Designing a minibinder for a DUF1667 domain-containing protein

The target is a DUF1667 domain-containing protein from an Acholeplasmataceae bacterium.

Target sequence: MTELICIICPNGCRLTVKGNGLKVEGAKCARGKEFARIEIENPRRVLCTTVKTVFSTHPYLSVRTSKEIPKDKLMQVMKEIKNFRLERKVGIGEAVIENLLGTGADLIATEEFIEKEVL

Starting design: ATRREEEEEYLYYNFVFLKDNLRDGLKESKDEKGKKQVVRAIATALETLAKRLSSRYRFLIRRLARELRKNPNASDDELLRIFEDFMRRVLA

The two are predicted to dock like this:
């Protein structure tokens, strides 16, 4: 038995999947059932990680993919990220790597990379 | 493979990568400010990850992030042990 949170709409329906994806409960609509089936067969995930920077005062920056990517590509993407070094300052949501391995997803900053300012 | 096993595999890859980043970042840092920044970045990545997980794993990942933030002056080995302990709990 697997529980999922449907992300198709803001309601966030709680789905229960039984029989290795054959039976879906809790879906309010056909899109929720299709979401559950896709999750079982071809999982897609947002990668949440860090990248290295060239700046000694901020050696690491938290990042995520801009959208979900196929789970079977995560290892390859992680290898590409491991060799990357950010050489500029970025704001939240700014792409640090575009179109990761042709997935159409960018790697974006999830924290700001600027000095704290007192105003 | 069950849906739970698939989510655990996804988590395993993320854990390995984040643990390696933590280890490398702690080793490469020259002062405590750099080490604290590395830990903070790893914790932020874990918090972002937690938002995308089922409730079972979300709680544990948020706790890991919290434990890392609470121990900014812990030794490198202690920080890595904390991470590894949570990996084992998640994957048990």
């Amino acid at each position: 038995m697997t529980e999922l949170i449907c992300i198709i709409c803001p309601n966030g329906c709680r789905l229960t999947v039984k029989g290795n994806g054959l039976k879906v409960e809790g879906a309010k609509c056909a899109r929720g059932k299709e979401f559950a089936r896709i999750e079982i067969e071809n999982p897609r995930r947002v990668l949440c990680t860090t990248v290295k920077t060239v700046f000694s005062t901020h050696p690491y920056l938290s990042v995520r993919t801009s959208k979900e990517i196929p789970k079977d590509k995560l290892m390859q993407v992680m290898k590409e990220i491991k060799n990357f070094r950010l050489e500029r300052k970025v704001g939240i949501g700014e792409a640090v790597i575009e179109n990761l391995l042709g997935t159409g997803a960018d790697l974006i900053a999830t924290e700001e990379f600027i000095e704290k300012e007192v105003l | 493979a069950t849906r739970r096993e698939e989510e655990e595999e996804y988590l395993y890859y993320n854990f390995v990568f984040l643990k390696d980043n933590l280890r490398d970042g702690l080793k490469e840092s020259k002062d405590e400010k750099g080490k604290k920044q590395v830990v903070r970045a790893i914790a932020t990545a874990l918090e972002t990850l937690a938002k995308r997980l089922s409730s079972r794993y979300r709680f544990l990942i948020r706790r890991l992030a919290r434990e890392l933030r609470k121990n900014p002056n812990a030794s490198d080995d202690e920080l890595l042990r904390i991470f590894e302990d949570f990996m084992r709990r998640v994957l048990a």

All structures and binding changes here are computed predictions, not measurements.

1. Problem: With the starting design as the reference, what does N21D/G34A do? Solution: Predicted binding is stronger, and both substitutions carry forward. In binder helix 1, Asp21 keeps the amide's hydrogen bond to target Thr50, loses backbone bonds, and takes over binder Asp24's salt bridge to target Lys82. In helix 2, Ala34 packs against target Pro59, which glycine only grazes. Either change could be responsible.

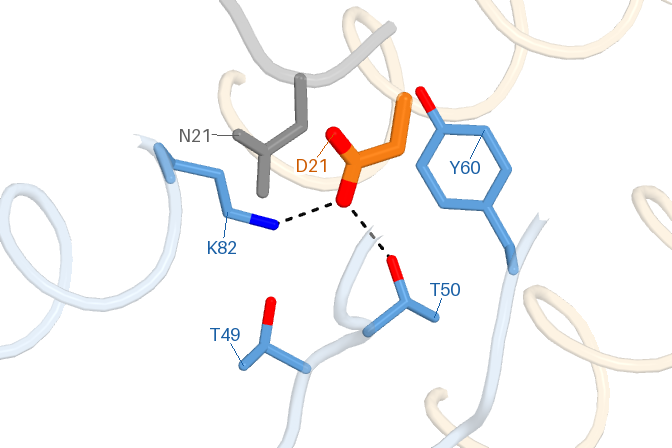
N21D near target Thr50, Tyr60 and Lys82, with the old side chain gray, the new one orange and target residues blue. Throughout, dashed lines are the polar contacts of just the one model drawn; the text follows the consensus of the predictions, so the two can differ.

2. Problem: How does R3P/K33R compare with the new reference? Solution: Computed binding goes up, and both are kept. At the start of helix 1, Pro3 rests on target Thr2, whereas arginine lies against target Leu4. Neither lysine nor arginine at binder position 33 touches the target steadily, so the contacts explain little.

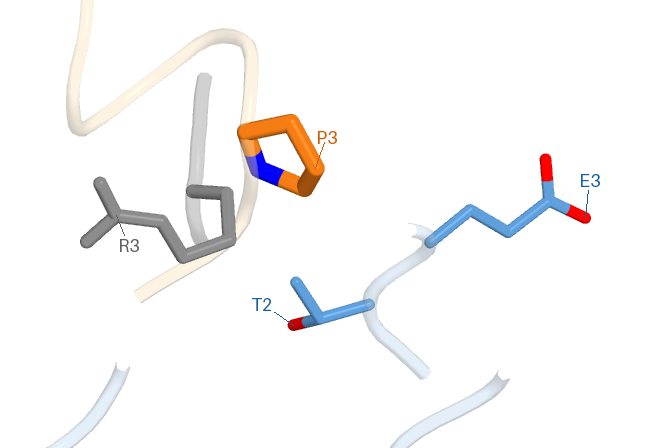
R3P near target Thr2 and Glu3, with the old binder overlaid on the new pose.

3. Problem: What follows from A34F/A41G, both in helix 2? Solution: The pair is predicted to weaken binding greatly, so the reference stays. Binder Phe34 adds contact with target Ser56, but Gly41 loses alanine's packing on target Tyr60, and binder Gln37 loses its hydrogen bonds. Removing the methyl group may loosen both interface and helix.

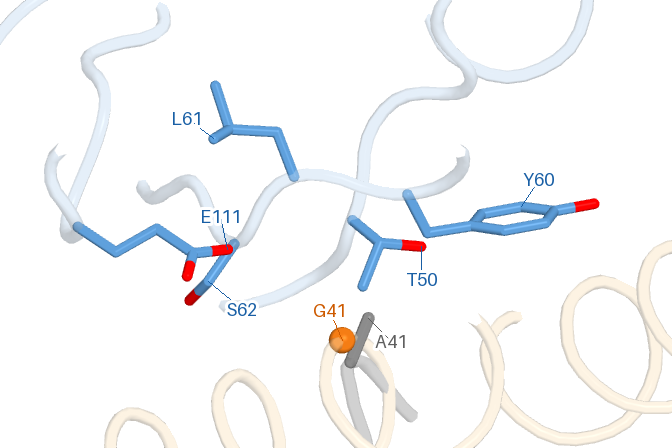
A41G near target Thr50, Tyr60 and Ser62.

4. Problem: What about Y10E/A34F? Solution: It comes out behind in the prediction and is dropped. In helix 1, Glu10 retains tyrosine's packing on target Arg45 and hydrogen bond to the target Val46 backbone, while binder Phe34 still meets target Pro59. The cost may lie elsewhere: binder Glu6 and Glu28 lose salt bridges to target Lys71 and Lys52, respectively.

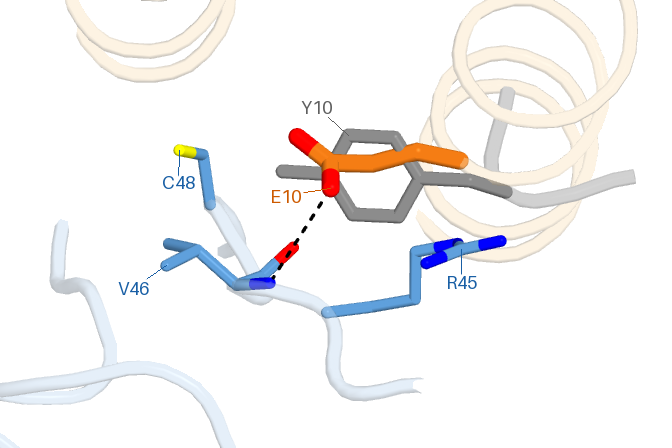
Y10E beside target Arg45, Val46 and Cys48.

5. Problem: How does Y10E/T48S fare? Solution: Computed binding goes down sharply, and neither is kept. This time binder Glu10 loses the bond to target Val46. In helix 2, Ser48 leaves target Cys48 and Arg64 for Thr110. Threonine's methyl group may help fill that site, though the substitutions cannot be judged separately.

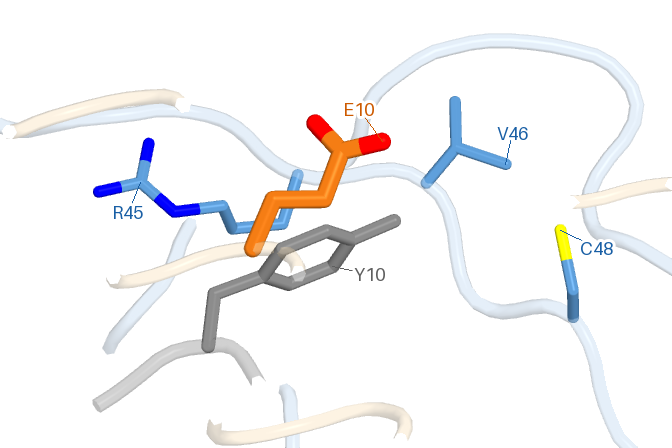
Y10E with target Arg45, Val46 and Cys48.

6. Problem: What does L18Y/L49R do, with one substitution in each helix? Solution: The variant is predicted to bind more weakly and is set aside. Binder Tyr18 trades leucine's packing on target Thr49 for packing and a backbone hydrogen bond at target Cys48. Binder Arg49, like leucine, touches that cysteine but finds no salt bridge. Larger, more polar side chains may suit this patch poorly.

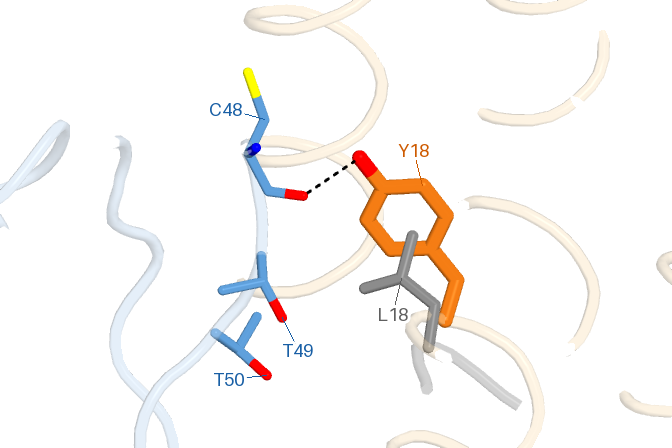
L18Y near target Cys48, Thr49 and Thr50.

7. Problem: What is the effect of F17D/A45L? Solution: Predicted binding is weaker, leaving the reference unchanged. In helix 1, Phe17 covers target Met75, Met78 and Lys82, while aspartate reaches only the lysine. In helix 2, Leu45 touches more of the target than alanine, but binder Leu18 and Thr48 lose packing. Uncovering the hydrophobic methionines is a plausible cost.

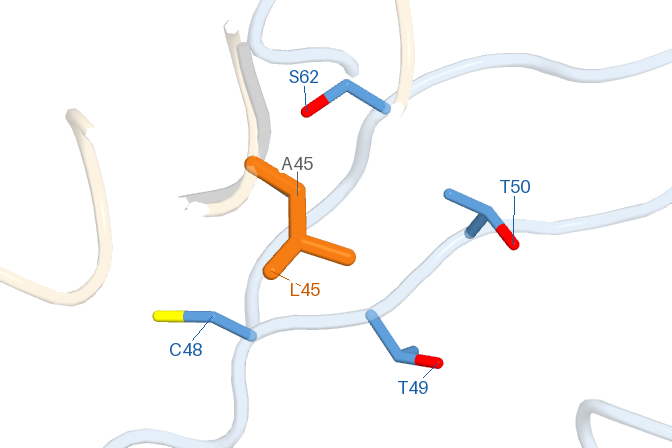
A45L near target Cys48, Thr49, Thr50 and Ser62.

8. Problem: How does G25W/T48S compare? Solution: Computed binding goes down, and the pair is discarded. In helix 1, Trp25 reaches target Pro59 and Tyr60, where glycine hardly makes contact, but binder Gln37 loses its packing on that proline. Binder Ser48 keeps target Cys48 and loses target Arg64, again suggesting that threonine fits better.

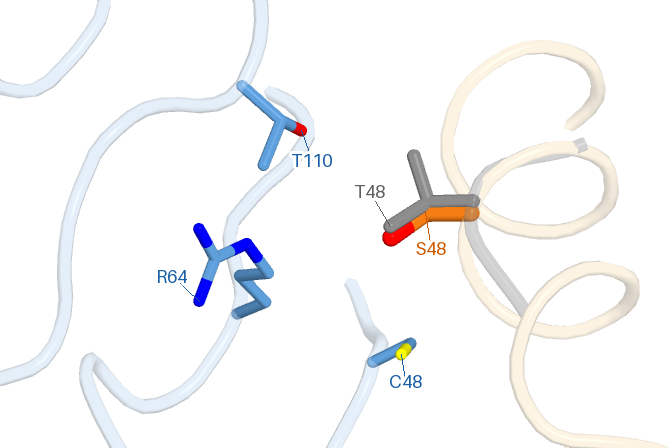
T48S near target Cys48, Arg64 and Thr110.

9. Problem: What happens with E6H/V38L? Solution: These substitutions are predicted to weaken binding and are not kept. In helix 1, Glu6 forms salt bridges with target Arg45 and Lys71, whereas histidine merely rests on the lysine. In helix 2, Leu38 keeps valine's contact with target Tyr60 but loses Pro59. Lost charge pairing may account for part of the decline.

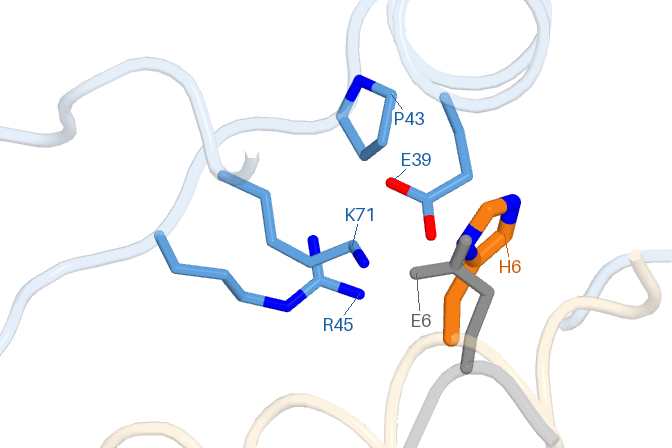
E6H near target Pro43, Arg45 and Lys71.

10. Problem: Where does G25L/L49M stand? Solution: It comes out far behind in the prediction, so the reference holds. Binder Leu25 packs on target Pro59 and, as with Trp25, binder Gln37 loses that contact. Binder Met49 retains target Cys48, while binder Glu28 loses target Lys52. Bulk at position 25 may disturb its neighbors, but the contacts hardly explain so large a drop.

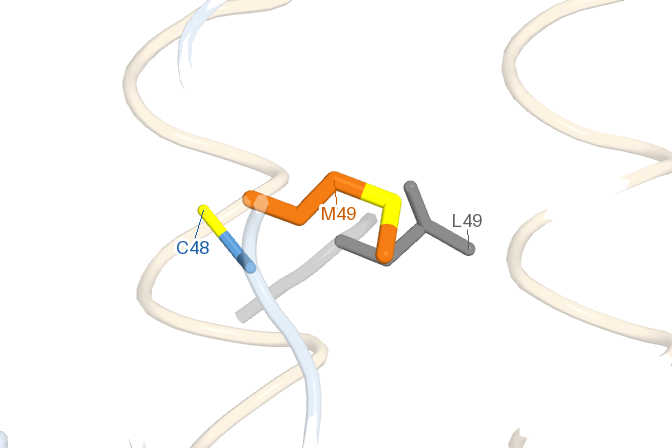
L49M beside target Cys48.

11. Problem: What does Q37W/A41S do in helix 2? Solution: Predicted binding is about the same, and the reference stays. Binder Trp37 still packs on target His58 and Pro59 but loses glutamine's hydrogen bond to the histidine. Binder Ser41 keeps packing on target Tyr60 and hydrogen-bonds to its backbone and to target Glu111. Gains and losses may cancel.

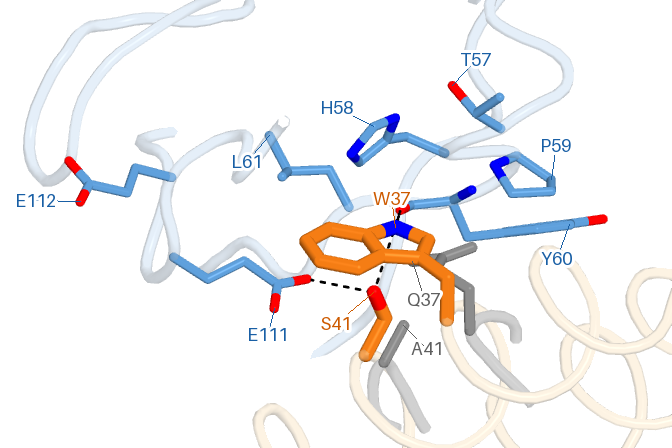
Q37W/A41S near target His58, Pro59, Tyr60 and Glu111.

12. Problem: What about Q37N/R52K, also in helix 2? Solution: Computed binding barely moves, and neither is adopted. The shorter binder Asn37 bonds to the backbone of target Thr57, replacing glutamine's bonds to His58 and Tyr60. Binder Arg40 gains a salt bridge with target Glu111. Binder Lys52 packs on target Val46 as arginine does, without the close approach to positively charged target Arg64.

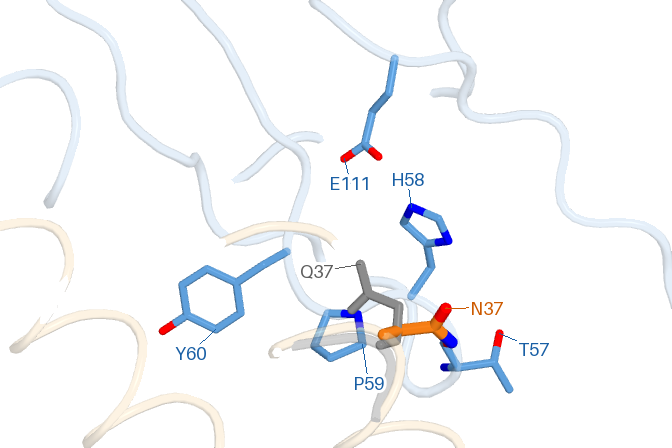
Q37N near target Thr57, His58 and Tyr60.

13. Problem: How does E6K/A41E fare? Solution: Predicted binding is weaker, and the pair is dropped. Binder Lys6 reverses the charge facing target Arg45 and Lys71, loses those salt bridges and scarcely touches either residue. Binder Glu41 adds hydrogen bonds to target Ser62, apparently without compensating. Together with E6H, this suggests that position 6 prefers an acid.

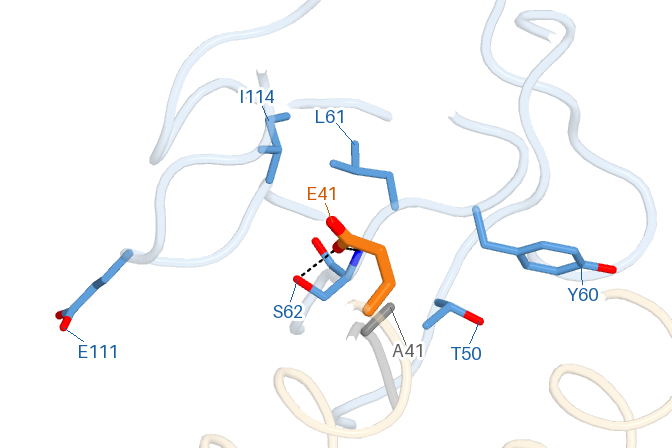
A41E near target Tyr60, Leu61 and Ser62.

14. Problem: What follows from N14D/A41G? Solution: The variant is predicted to bind much more weakly and is discarded. In helix 1, Asp14 loses asparagine's hydrogen bond to the target Cys48 backbone and only brushes target Leu47. Binder Gly41 again gives up target Tyr60. Both large drops involving Gly41 point toward it, although it is never tested alone.

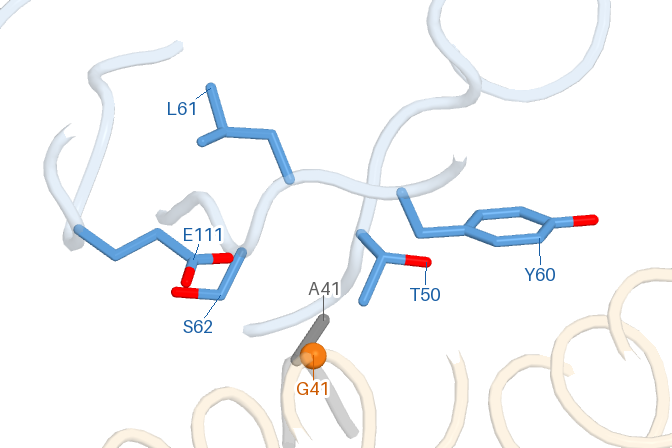
A41G with target Thr50, Tyr60 and Ser62.

15. Problem: What does Y10L/A41F do? Solution: Computed binding goes down steeply, and the reference remains. Binder Leu10 exchanges target Arg45 and Val46 for Leu47, and binder Phe41 lies on target Pro59 and Tyr60. The pose shifts, and binder Asp21 loses its bond to target Thr50. The ring may be too bulky for alanine's place, or tyrosine may be needed as an anchor.

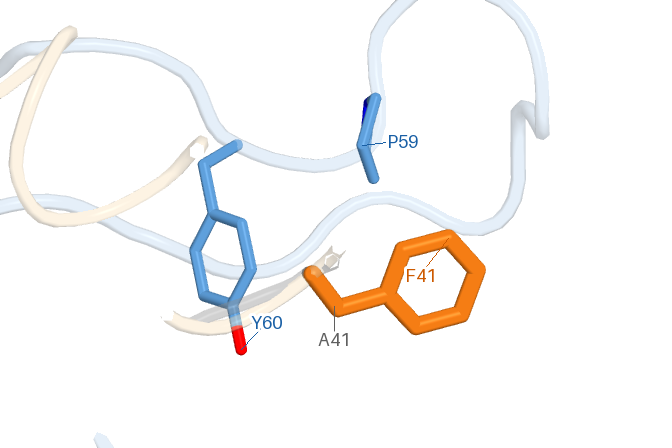
A41F near target Pro59 and Tyr60, with the old binder overlaid on the new pose.

16. Problem: How does N14L/Q37N compare? Solution: It comes out ahead in the prediction and becomes the reference. Binder Leu14 gives up the bond to target Cys48 and lightly touches target Leu47, Cys48 and Met78. Binder Asn37 again bonds to target Thr57, binder Arg40 pairs with target Glu111, and binder Tyr10 gains target Leu74. Since Q37N/R52K makes little difference, leucine in nonpolar surroundings may be what helps, but no variant isolates it.

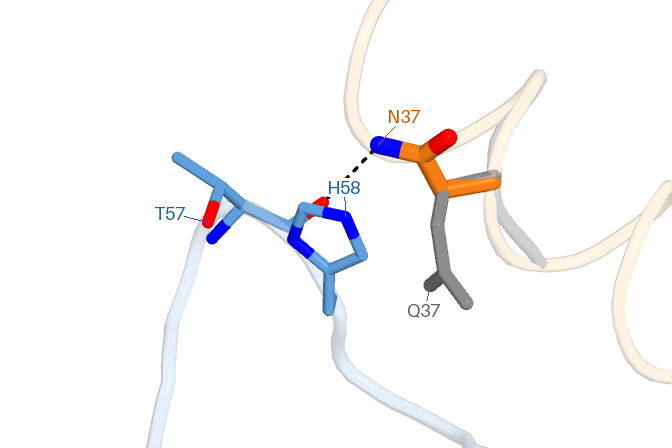
Q37N near target Thr57 and His58, with the old binder overlaid on the new pose.

The best design carries R3P/N14L/N21D/K33R/G34A/Q37N. It is predicted to bind far more tightly than the starting design, with a confidently modelled interface.

Final design: ATPREEEEEYLYYLFVFLKDDLRDGLKESKDERAKKNVVRAIATALETLAKRLSSRYRFLIRRLARELRKNPNASDDELLRIFEDFMRRVLA

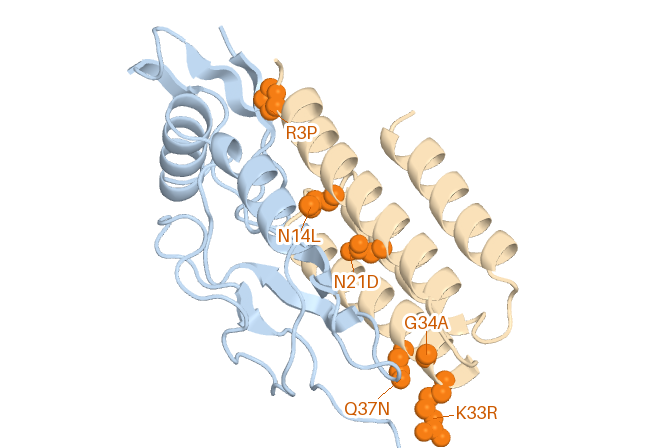
The final complex, with the target pale blue, the binder pale orange and side chains that differ from the start as orange spheres.

Because substitutions come in pairs, preferences at single positions are inferences. On binder helix 1, the predictions favor acids at 6, 9, 21 and 28, facing target Arg45, Lys71, Lys82 and Lys52. They also favor Tyr10 against target Arg45 and Leu74, Phe17 over the target methionines, and leucines at 14 and 18.

On binder helix 2, they favor compact side chains: Ala34 on target Pro59, Ala41 on target Tyr60 (serine appears tolerated), and Thr48 and Leu49 around target Cys48. Position 37 seems to accept varied side chains, with asparagine accompanying the salt bridge from binder Arg40 to target Glu111.

The predictions argue against glycine or phenylalanine at binder position 41, bulk at 25 or 34, serine at 48, losing the acid at 6, and removing the rings at 10 or 17.